# Reshaping a nanobody against a Terribacillus HPr protein

The target was an HPr family phosphocarrier protein from Terribacillus: MVKINLKFGADGGTARFATVLVSNAAQFSSHVFLKYKQKTVPVKNTPKSIMEIVDLDIRPFEDYQVIVDGPDEDHALFVYKLRLQEFQPDIQL

The starting binder was a 115-residue nanobody: QVQLQESGGGLVQPGGSLRLSCAASGSVSGIALMGWYRQPPGKQREWVATILWDGQKWYADSVKGRFAISRDNAKNTVYLQMNDLKPEDTAVYYCNALAGRHQSWGQGTQVTVSS

Structure prediction before any mutation:
């Protein structure tokens, strides 16, 4: 089981965020989960998963986790890290 | 805000076909998905079909092979082609759209499948 901590950006587009998470899930044998505050939901290539993710109501600049558990977990986490870069806050130096 | 208007409902015999339409207006540029739900008489609303902006589609098991969702992006309209209709498909059909953080719902259109 592997995890990555991410911060949600200012864009506020949780619908698009959910579609990216869900669309990528089918390519892995590992189970993918999204954790926000006290809630953990599965990420699966289904419309139910899209709605569960949107219902978390992840607010701008708040932290969330992607959790992956299974035989290809390292590869899956790496792909999600790349795919979710667009939903992170802008880099400010 | 996104406004949704359904059309195309009606009375049809078992085995017949209907095509539902849902036109979106207002702040349509942020729509990530659109879909169809239905509420059978005396039952809770249930999911039917969803189409993403990129064209990916899903269907409830009860309608797979009989229903087809499609969209016309130029008209901001989604369609539900319903074939081989059965009495259990009788319901008010609702369109929905998800944009940003908000779901929008249409008023519903009645579909009645009866001999």
């Amino acid at each position: 089981m592997v995890k990555i901590n991410l911060k949600f950006g200012a864009d506020g587009g949780t619908a698009r965020f959910a579609t990216v998470l869900v669309s990528n899930a089918a390519q892995f044998s590992s189970h993918v989960f999204l954790k926000y505050k006290q809630k953990t939901v599965p990420v699966k290539n289904t419309p139910k998963s899209i709605m569960e993710i949107v219902d978390l109501d992840i607010r701008p600049f708040e932290d969330y986790q992607v959790i992956v558990d299974g035989p290809d977990e390292d590869h899956a986490l790496f792909v999600y890290k790349l795919r979710l870069q667009e939903f992170q806050p802008d880099i400010q130096l | 805000q996104v406004q949704l208007q359904e059309s195309g409902g009606g009375l049809v015999q078992p085995g017949g076909s209907l095509r539902l339409s849902c036109a979106a207006s207002g702040s349509v540029s942020g729509i990530a998905l659109m879909g169809w739900y239905r509420q059978p008489p005396g039952k809770q609303r249930e999911w039917v079909a969803t189409i993403l902006w990129d064209g990916q589609k899903w269907y409830a098991d009860s309608v797979k092979g009989r229903f087809a969702i499609s969209r016309d992006n130029a008209k901001n309209t989604v369609y539900l082609q319903m074939n081989d209709l059965k009495p259990e498909d009788t319901a008010v059909y609702y369109c929905n759209a998800l944009a940003g953080r908000h779901q929008s719902w249409g008023q519903g259109t009645q579909v009645t499948v009866s001999s």

The site spanned two helical stretches of the target, T14 to A26 and P47 to V54, along with F8 on a strand and loop residues G12, G13, N45, T46 and D57 to P60. The nanobody met it with all three CDR loops and framework residue W47. Numbering runs sequentially along each chain, not by an antibody scheme.

All structures and binding effects here are computed, not measured, and could be mistaken. Each mutant was built from the current lead, the best nanobody so far, and compared with it.

## 1. L52G/R101D

In the nanobody's CDR2, L52 rested against target T19. In CDR3, R101 formed a salt bridge with target D57 and hydrogen bonds to the backbone of target G12 and I58, while lying near the target's positively charged R59.

The predicted binding outlook was negative, and no reliable pose emerged. Glycine removed a hydrophobic contact, and aspartate could have repelled target D57. Either might have been responsible.

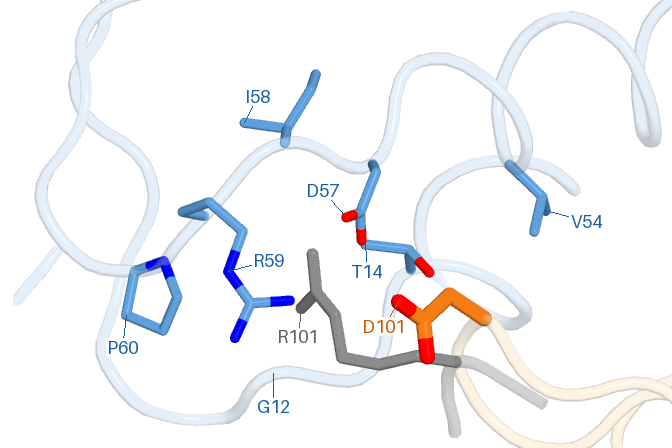
R101D, laid onto the earlier design's pose, near target G12, D57 and R59, with the old side chain gray, the new one orange and target residues blue. Dashes in these pictures mark polar contacts in a single prediction; the text follows the consensus of the predictions, so the two can differ.

## 2. L33I/G100A

The nanobody's L33, in CDR1, packed against target I50, and its G100, in CDR3, shared a backbone hydrogen bond with target A15.

Placed in the current lead, the pair shifted predicted binding unfavorably, leaving the pose uncertain. Isoleucine branches closer to the backbone than leucine and may have fitted poorly against target I50, but its effect could not be separated from alanine's.

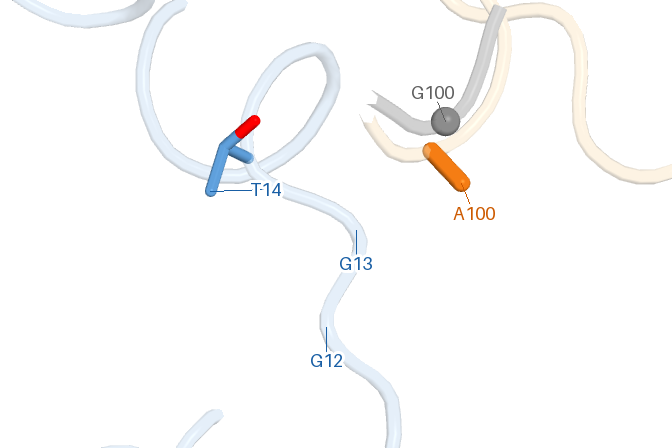
G100A beside target G12, G13 and T14.

## 3. L98A/R101K

CDR3 residue L98 touched target A15 and V54, linking the two helices, while the nanobody's R101 paired with target D57.

With L98A/R101K, computed binding came out weaker than for the current lead, with no dependable pose. Alanine was probably too short to span the helices. Lysine kept the charge but lacked arginine's broad hydrogen-bonding tip, so it may also have contributed.

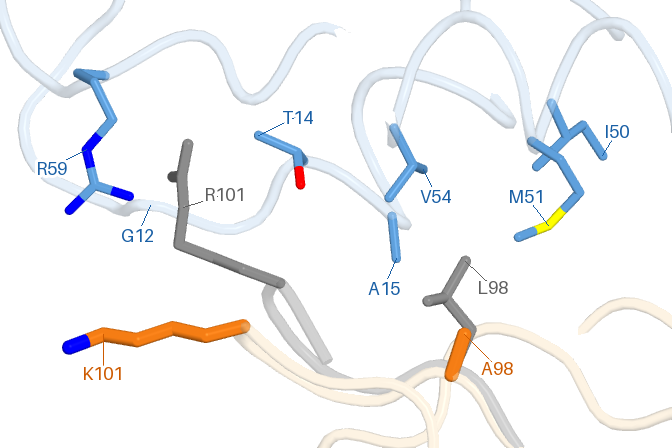
L98A/R101K, laid onto the earlier design's pose, with target G12, A15, V54 and R59.

## 4. Q56L/R101V

Q56, in CDR2, hydrogen-bonded to target S23, and the nanobody's R101 reached the target loops holding G12 and D57.

The sequence containing Q56L/R101V was predicted to bind more loosely and could not be placed with confidence. Neither new side chain could form hydrogen bonds, and valine had little reach. Which change mattered more was unresolved.

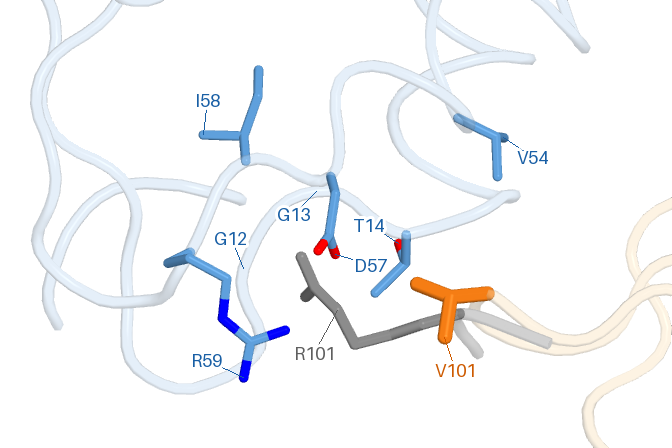
R101V among target G12, G13, D57 and R59.

## 5. W58T/R101I

The large ring of CDR2 residue W58 lay against target N45, T46, P47 and I50 and hydrogen-bonded to that asparagine's backbone. The nanobody's R101 supplied the salt bridge to target D57.

Adding these substitutions was expected to weaken binding, and no clear pose was found. Both put a short, branched side chain in place of a larger one, plausibly loosening two separate parts of the interface.

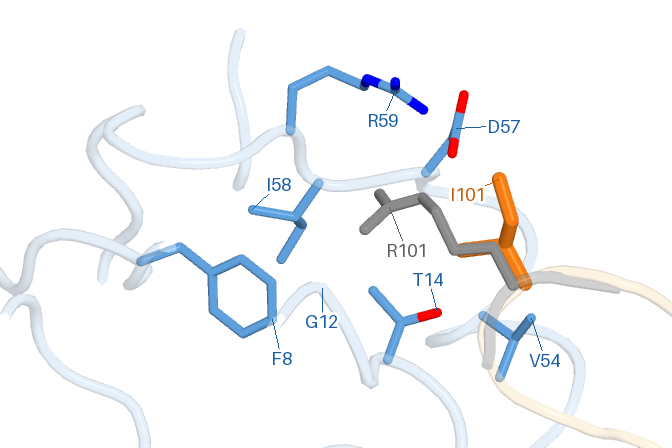
R101I, laid onto the earlier design's pose, near target F8, G12, D57 and R59.

## 6. L98I

This mutant changed only the nanobody's L98, which sat against target A15 and V54.

Predicted binding worsened, and the pose became unreliable. Isoleucine matches leucine in size and is similarly hydrophobic, so the likely issue was shape: its branch sits one carbon nearer the backbone.

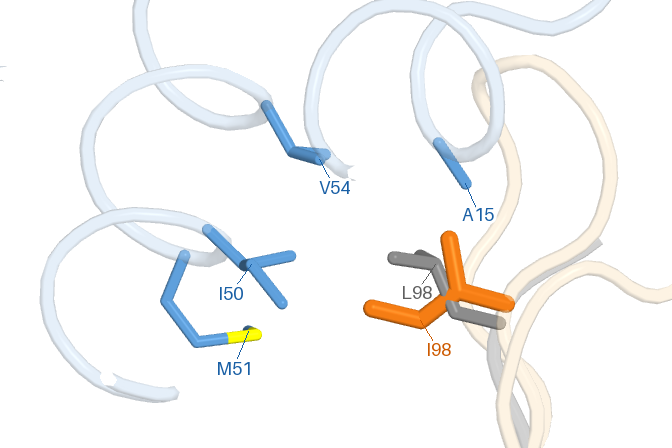
L98I facing target A15, I50, M51 and V54.

## 7. W58M/Q103K

The nanobody's W58 covered target N45 to P47 and I50, while Q103, in CDR3, leaned on target M51.

The modelled outlook for binding was unfavorable, without a trustworthy pose. Methionine offered neither tryptophan's flat face nor its hydrogen-bond donor, and lysine may have brought a charge too near a hydrophobic residue. Neither could be blamed alone.

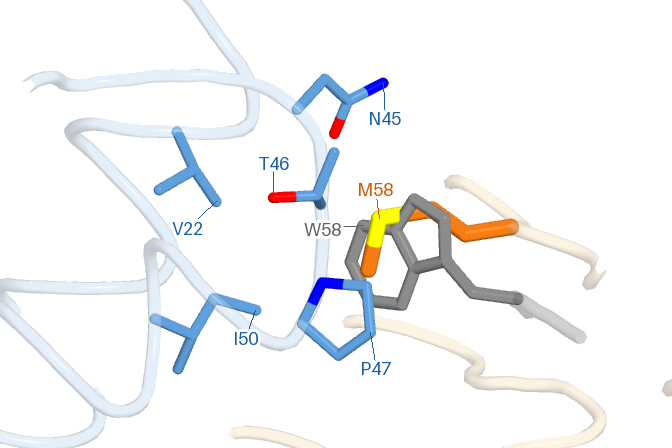
W58M with target V22, N45, T46, P47 and I50.

## 8. L98H

The nanobody's L98 made a purely hydrophobic contact with target A15 and V54.

In the current lead, histidine moved predicted binding in the weaker direction and gave no settled pose. Its flat, polar ring probably suited this nonpolar patch less well than leucine's forked tip.

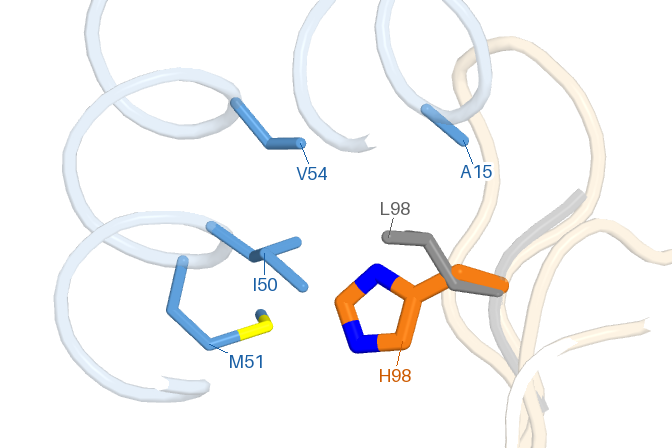
L98H, laid onto the earlier design's pose, near target A15, I50, M51 and V54.

## 9. W58Q

The nanobody's W58 both packed around target P47 and hydrogen-bonded to the backbone of target N45.

With W58Q, modelled binding came out below that of the current lead, and the pose was uncertain. Glutamine can also donate a hydrogen bond, so this single substitution suggested that the ring's broad surface mattered.

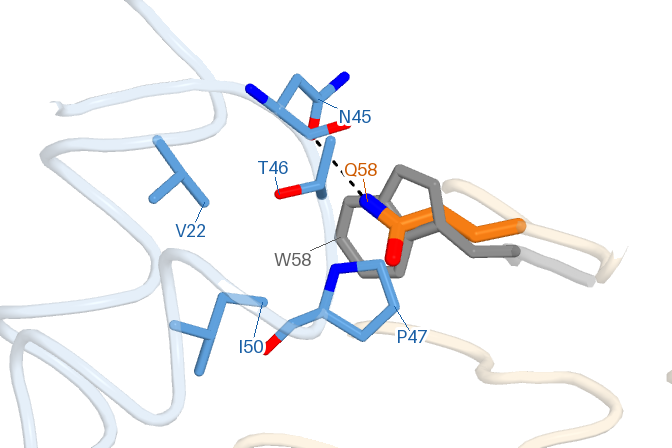
W58Q beside target V22, N45, P47 and I50.

## 10. A32G/G100R

Both nanobody residues met target A15: A32, in CDR1, through packing, and G100 through its backbone.

This sequence was predicted to hold the target more loosely, with no convincing pose. Glycine gave up a small contact, while arginine may have brought positive charge too close to target R16. The pairing left the cause open.

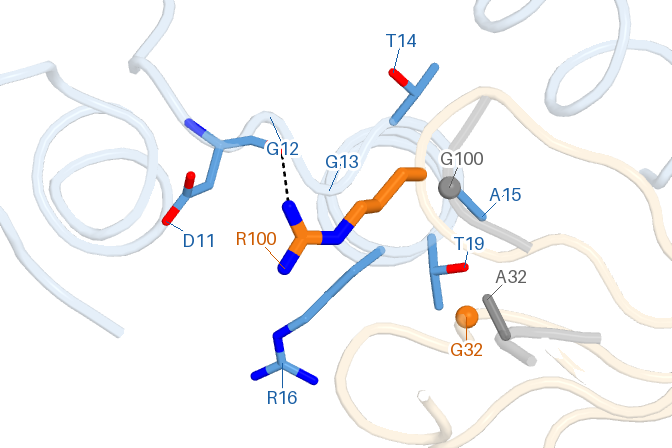
A32G/G100R near target G13, T14, A15 and R16.

## 11. G100Q

The nanobody's G100 had no side chain and held target A15 by a backbone-to-backbone hydrogen bond.

Adding G100Q was expected to tighten binding, and this mutant became the current lead. Q100 kept the bond to target A15 and added a backbone bond to target T14. Since the gain involved the main chain, glutamine may have helped CDR3 settle against the start of the helix. Glycine was evidently not required here.

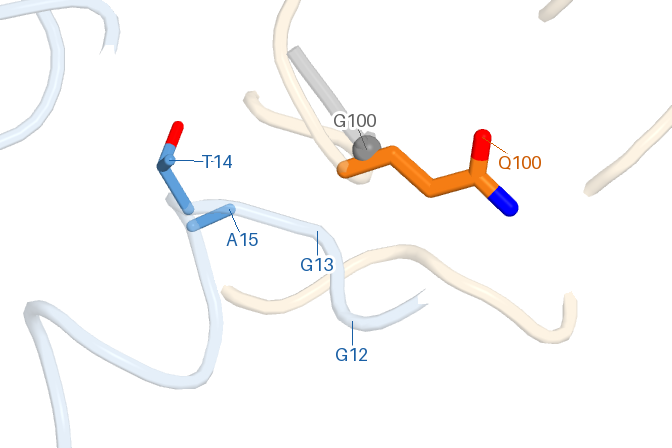
G100Q alongside target G12, G13, T14 and A15.

## 12. A32Y

In the lead carrying G100Q, the methyl group of nanobody A32 touched target A15.

Predicted binding worsened sharply, and no reliable pose remained. A much larger side chain might have required neighboring loops to adjust, but there were no dependable contacts to explain the loss.

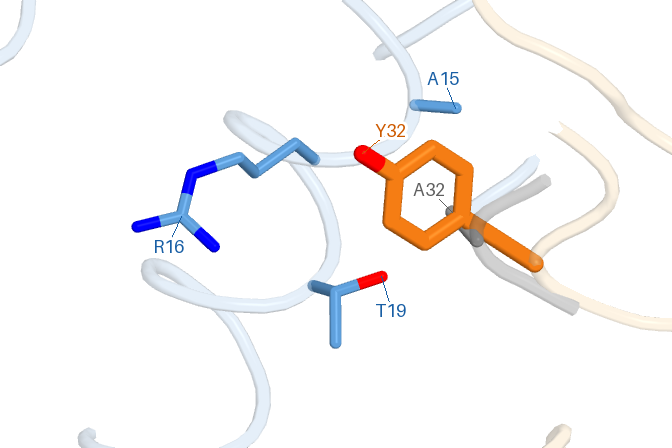
A32Y near target A15, R16 and T19.

## 13. A32Y/Q56Y

The nanobody's A32 touched target A15, and in this lead its Q56 hydrogen-bonded to target N45.

The computed binding outlook was negative, again without a secure pose. Because A32Y alone had already fared badly, the result said little against tyrosine at nanobody position 56.

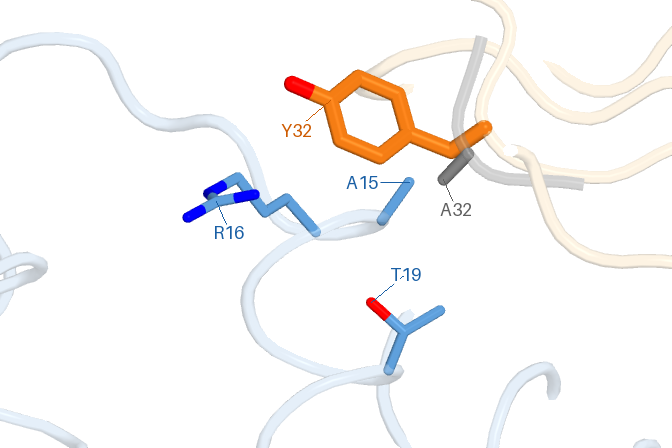
A32Y with target A15, R16 and T19.

## 14. A32Y/D54F

The nanobody's A32 sat against target A15, while D54, in CDR2, only grazed target S23.

Placed in the current lead, the pair shifted predicted binding favorably, and both substitutions were carried forward. Y32 packed against target A15 and R16, where an aromatic ring can lie along arginine's long side chain. Nanobody L33 also gained contact with target M51.

F54 still only brushed target S23, so its contacts did not explain why A32Y now worked. Trading a charge for a ring may have altered how CDR2 sat beside CDR1. D54F was never tested alone, so the gain belonged to the combination.

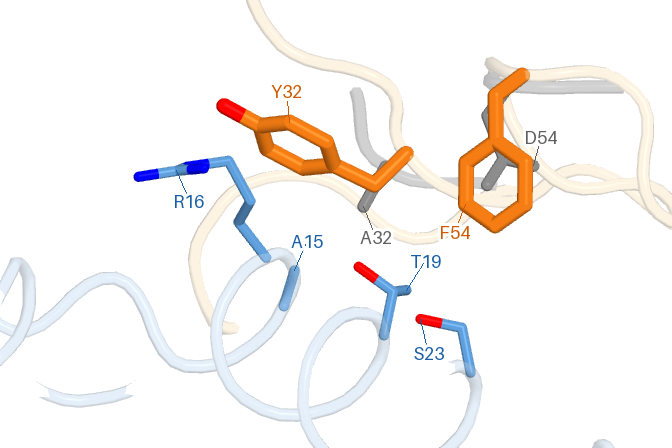
A32Y/D54F with target A15, R16, T19 and S23.

## 15. L98T

In the new lead, the nanobody's L98 contacted target M51 as well as A15 and V54.

With L98T, predicted binding came out far weaker than for the current lead, and the pose was no longer dependable. Threonine is shorter, partly polar and branched near the backbone. As with isoleucine and histidine, it probably could not reproduce leucine's fit between the helices.

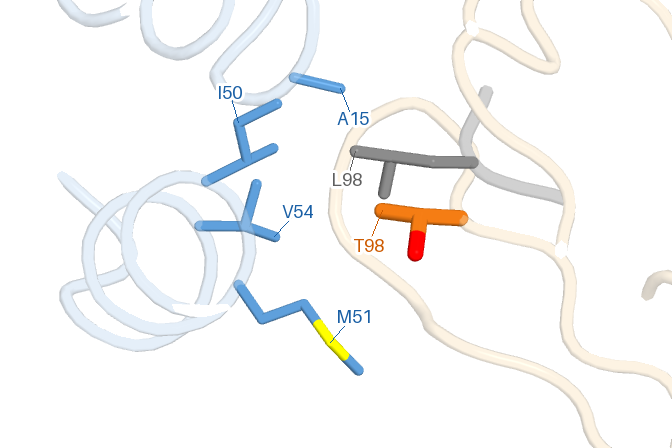
L98T facing target A15, I50, M51 and V54.

## 16. T50S/R101F

T50, in CDR2, packed against target P47. The nanobody's R101 paired with target D57 and bonded to the backbone of target I58, still close to target R59.

This sequence was predicted to bind about as tightly as the current lead, which stayed in place. S50 kept the proline contact, and F101 lay against target G12 and G13. Nanobody Q100 lost its backbone bond to target A15 but gained packing on target G13 and hydrogen bonds to the backbone of target G13 and R16. Nanobody L33 lost target M51.

The salt bridge was therefore dispensable in this setting. Ring packing on the glycines, and perhaps relief from the like charge of target R59, may have made up for it.

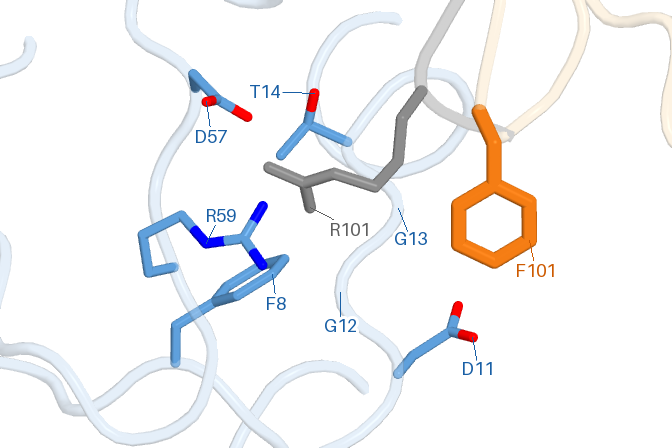
R101F near target F8, G12, G13, D57 and R59.

## 17. Y32L

The ring of nanobody Y32 rested against target A15 and R16.

Introducing leucine was expected to make binding much weaker, and no credible pose was found. Hydrophobic bulk alone seemed insufficient: with nanobody F54 present, tyrosine's flat ring probably suited target R16 better.

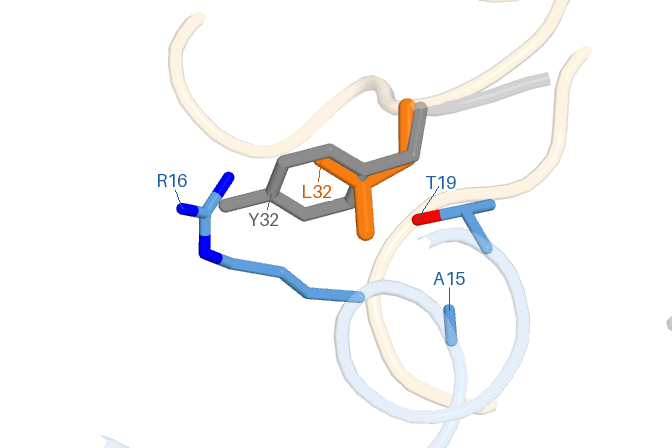
Y32L beside target A15, R16 and T19.

## 18. Q56Y/K57L

The nanobody's Q56 hydrogen-bonded to target N45, while its CDR2 neighbor K57 made no lasting contact with the target.

Predicted binding improved, and this mutant became the current lead. Y56 kept a hydrogen bond to target N45 and packed against both it and target S23. Nanobody W53 gained a hydrogen bond to target T19, and nanobody W58 added packing on target V22 and another hydrogen bond to target N45.

Tyrosine plausibly supplied more surface while preserving polar contact. L57 made no lasting contact either, but could have helped shape the loop, so neither substitution earned sole credit.

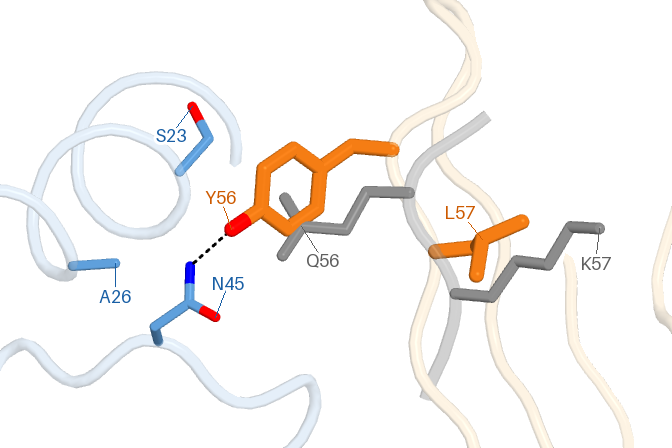
Q56Y/K57L near target S23, A26 and N45.

## What this target wants from a binder

The best design overall carried A32Y/D54F/Q56Y/K57L/G100Q: QVQLQESGGGLVQPGGSLRLSCAASGSVSGIYLMGWYRQPPGKQREWVATILWFGYLWYADSVKGRFAISRDNAKNTVYLQMNDLKPEDTAVYYCNALAQRHQSWGQGTQVTVSS

It was predicted to bind far better than the starting nanobody, although its modelled interface was only moderately certain.

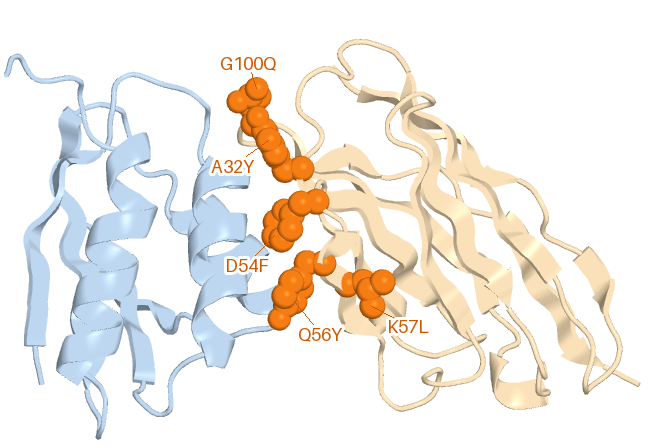
The final complex, with the target pale blue, the nanobody pale orange and side chains that differ from the start shown as orange spheres.

The predictions favored a hydrophobic center, with nanobody L98 against target A15, M51 and V54, and nanobody L33 against target I50 and M51. Next to it, they favored the broad ring of nanobody W58 over target N45 to P47. Toward the edges, the preferred nanobody residues were Y32 against target R16, when accompanied by F54, and Y56 against target S23 and N45, introduced with L57.

In CDR3, the predictions favored glutamine at position 100, whose backbone bonded to target T14 and A15. Nanobody position 101 could use arginine to reach target D57 or, alongside T50S, phenylalanine to cover target G12 and G13. Other replacements there fared worse, though always with a second substitution.

The clearest changes to avoid in the nanobody, by these predictions, were replacing L98, even with isoleucine, shrinking W58, putting leucine at position 32, and introducing Y32 without F54.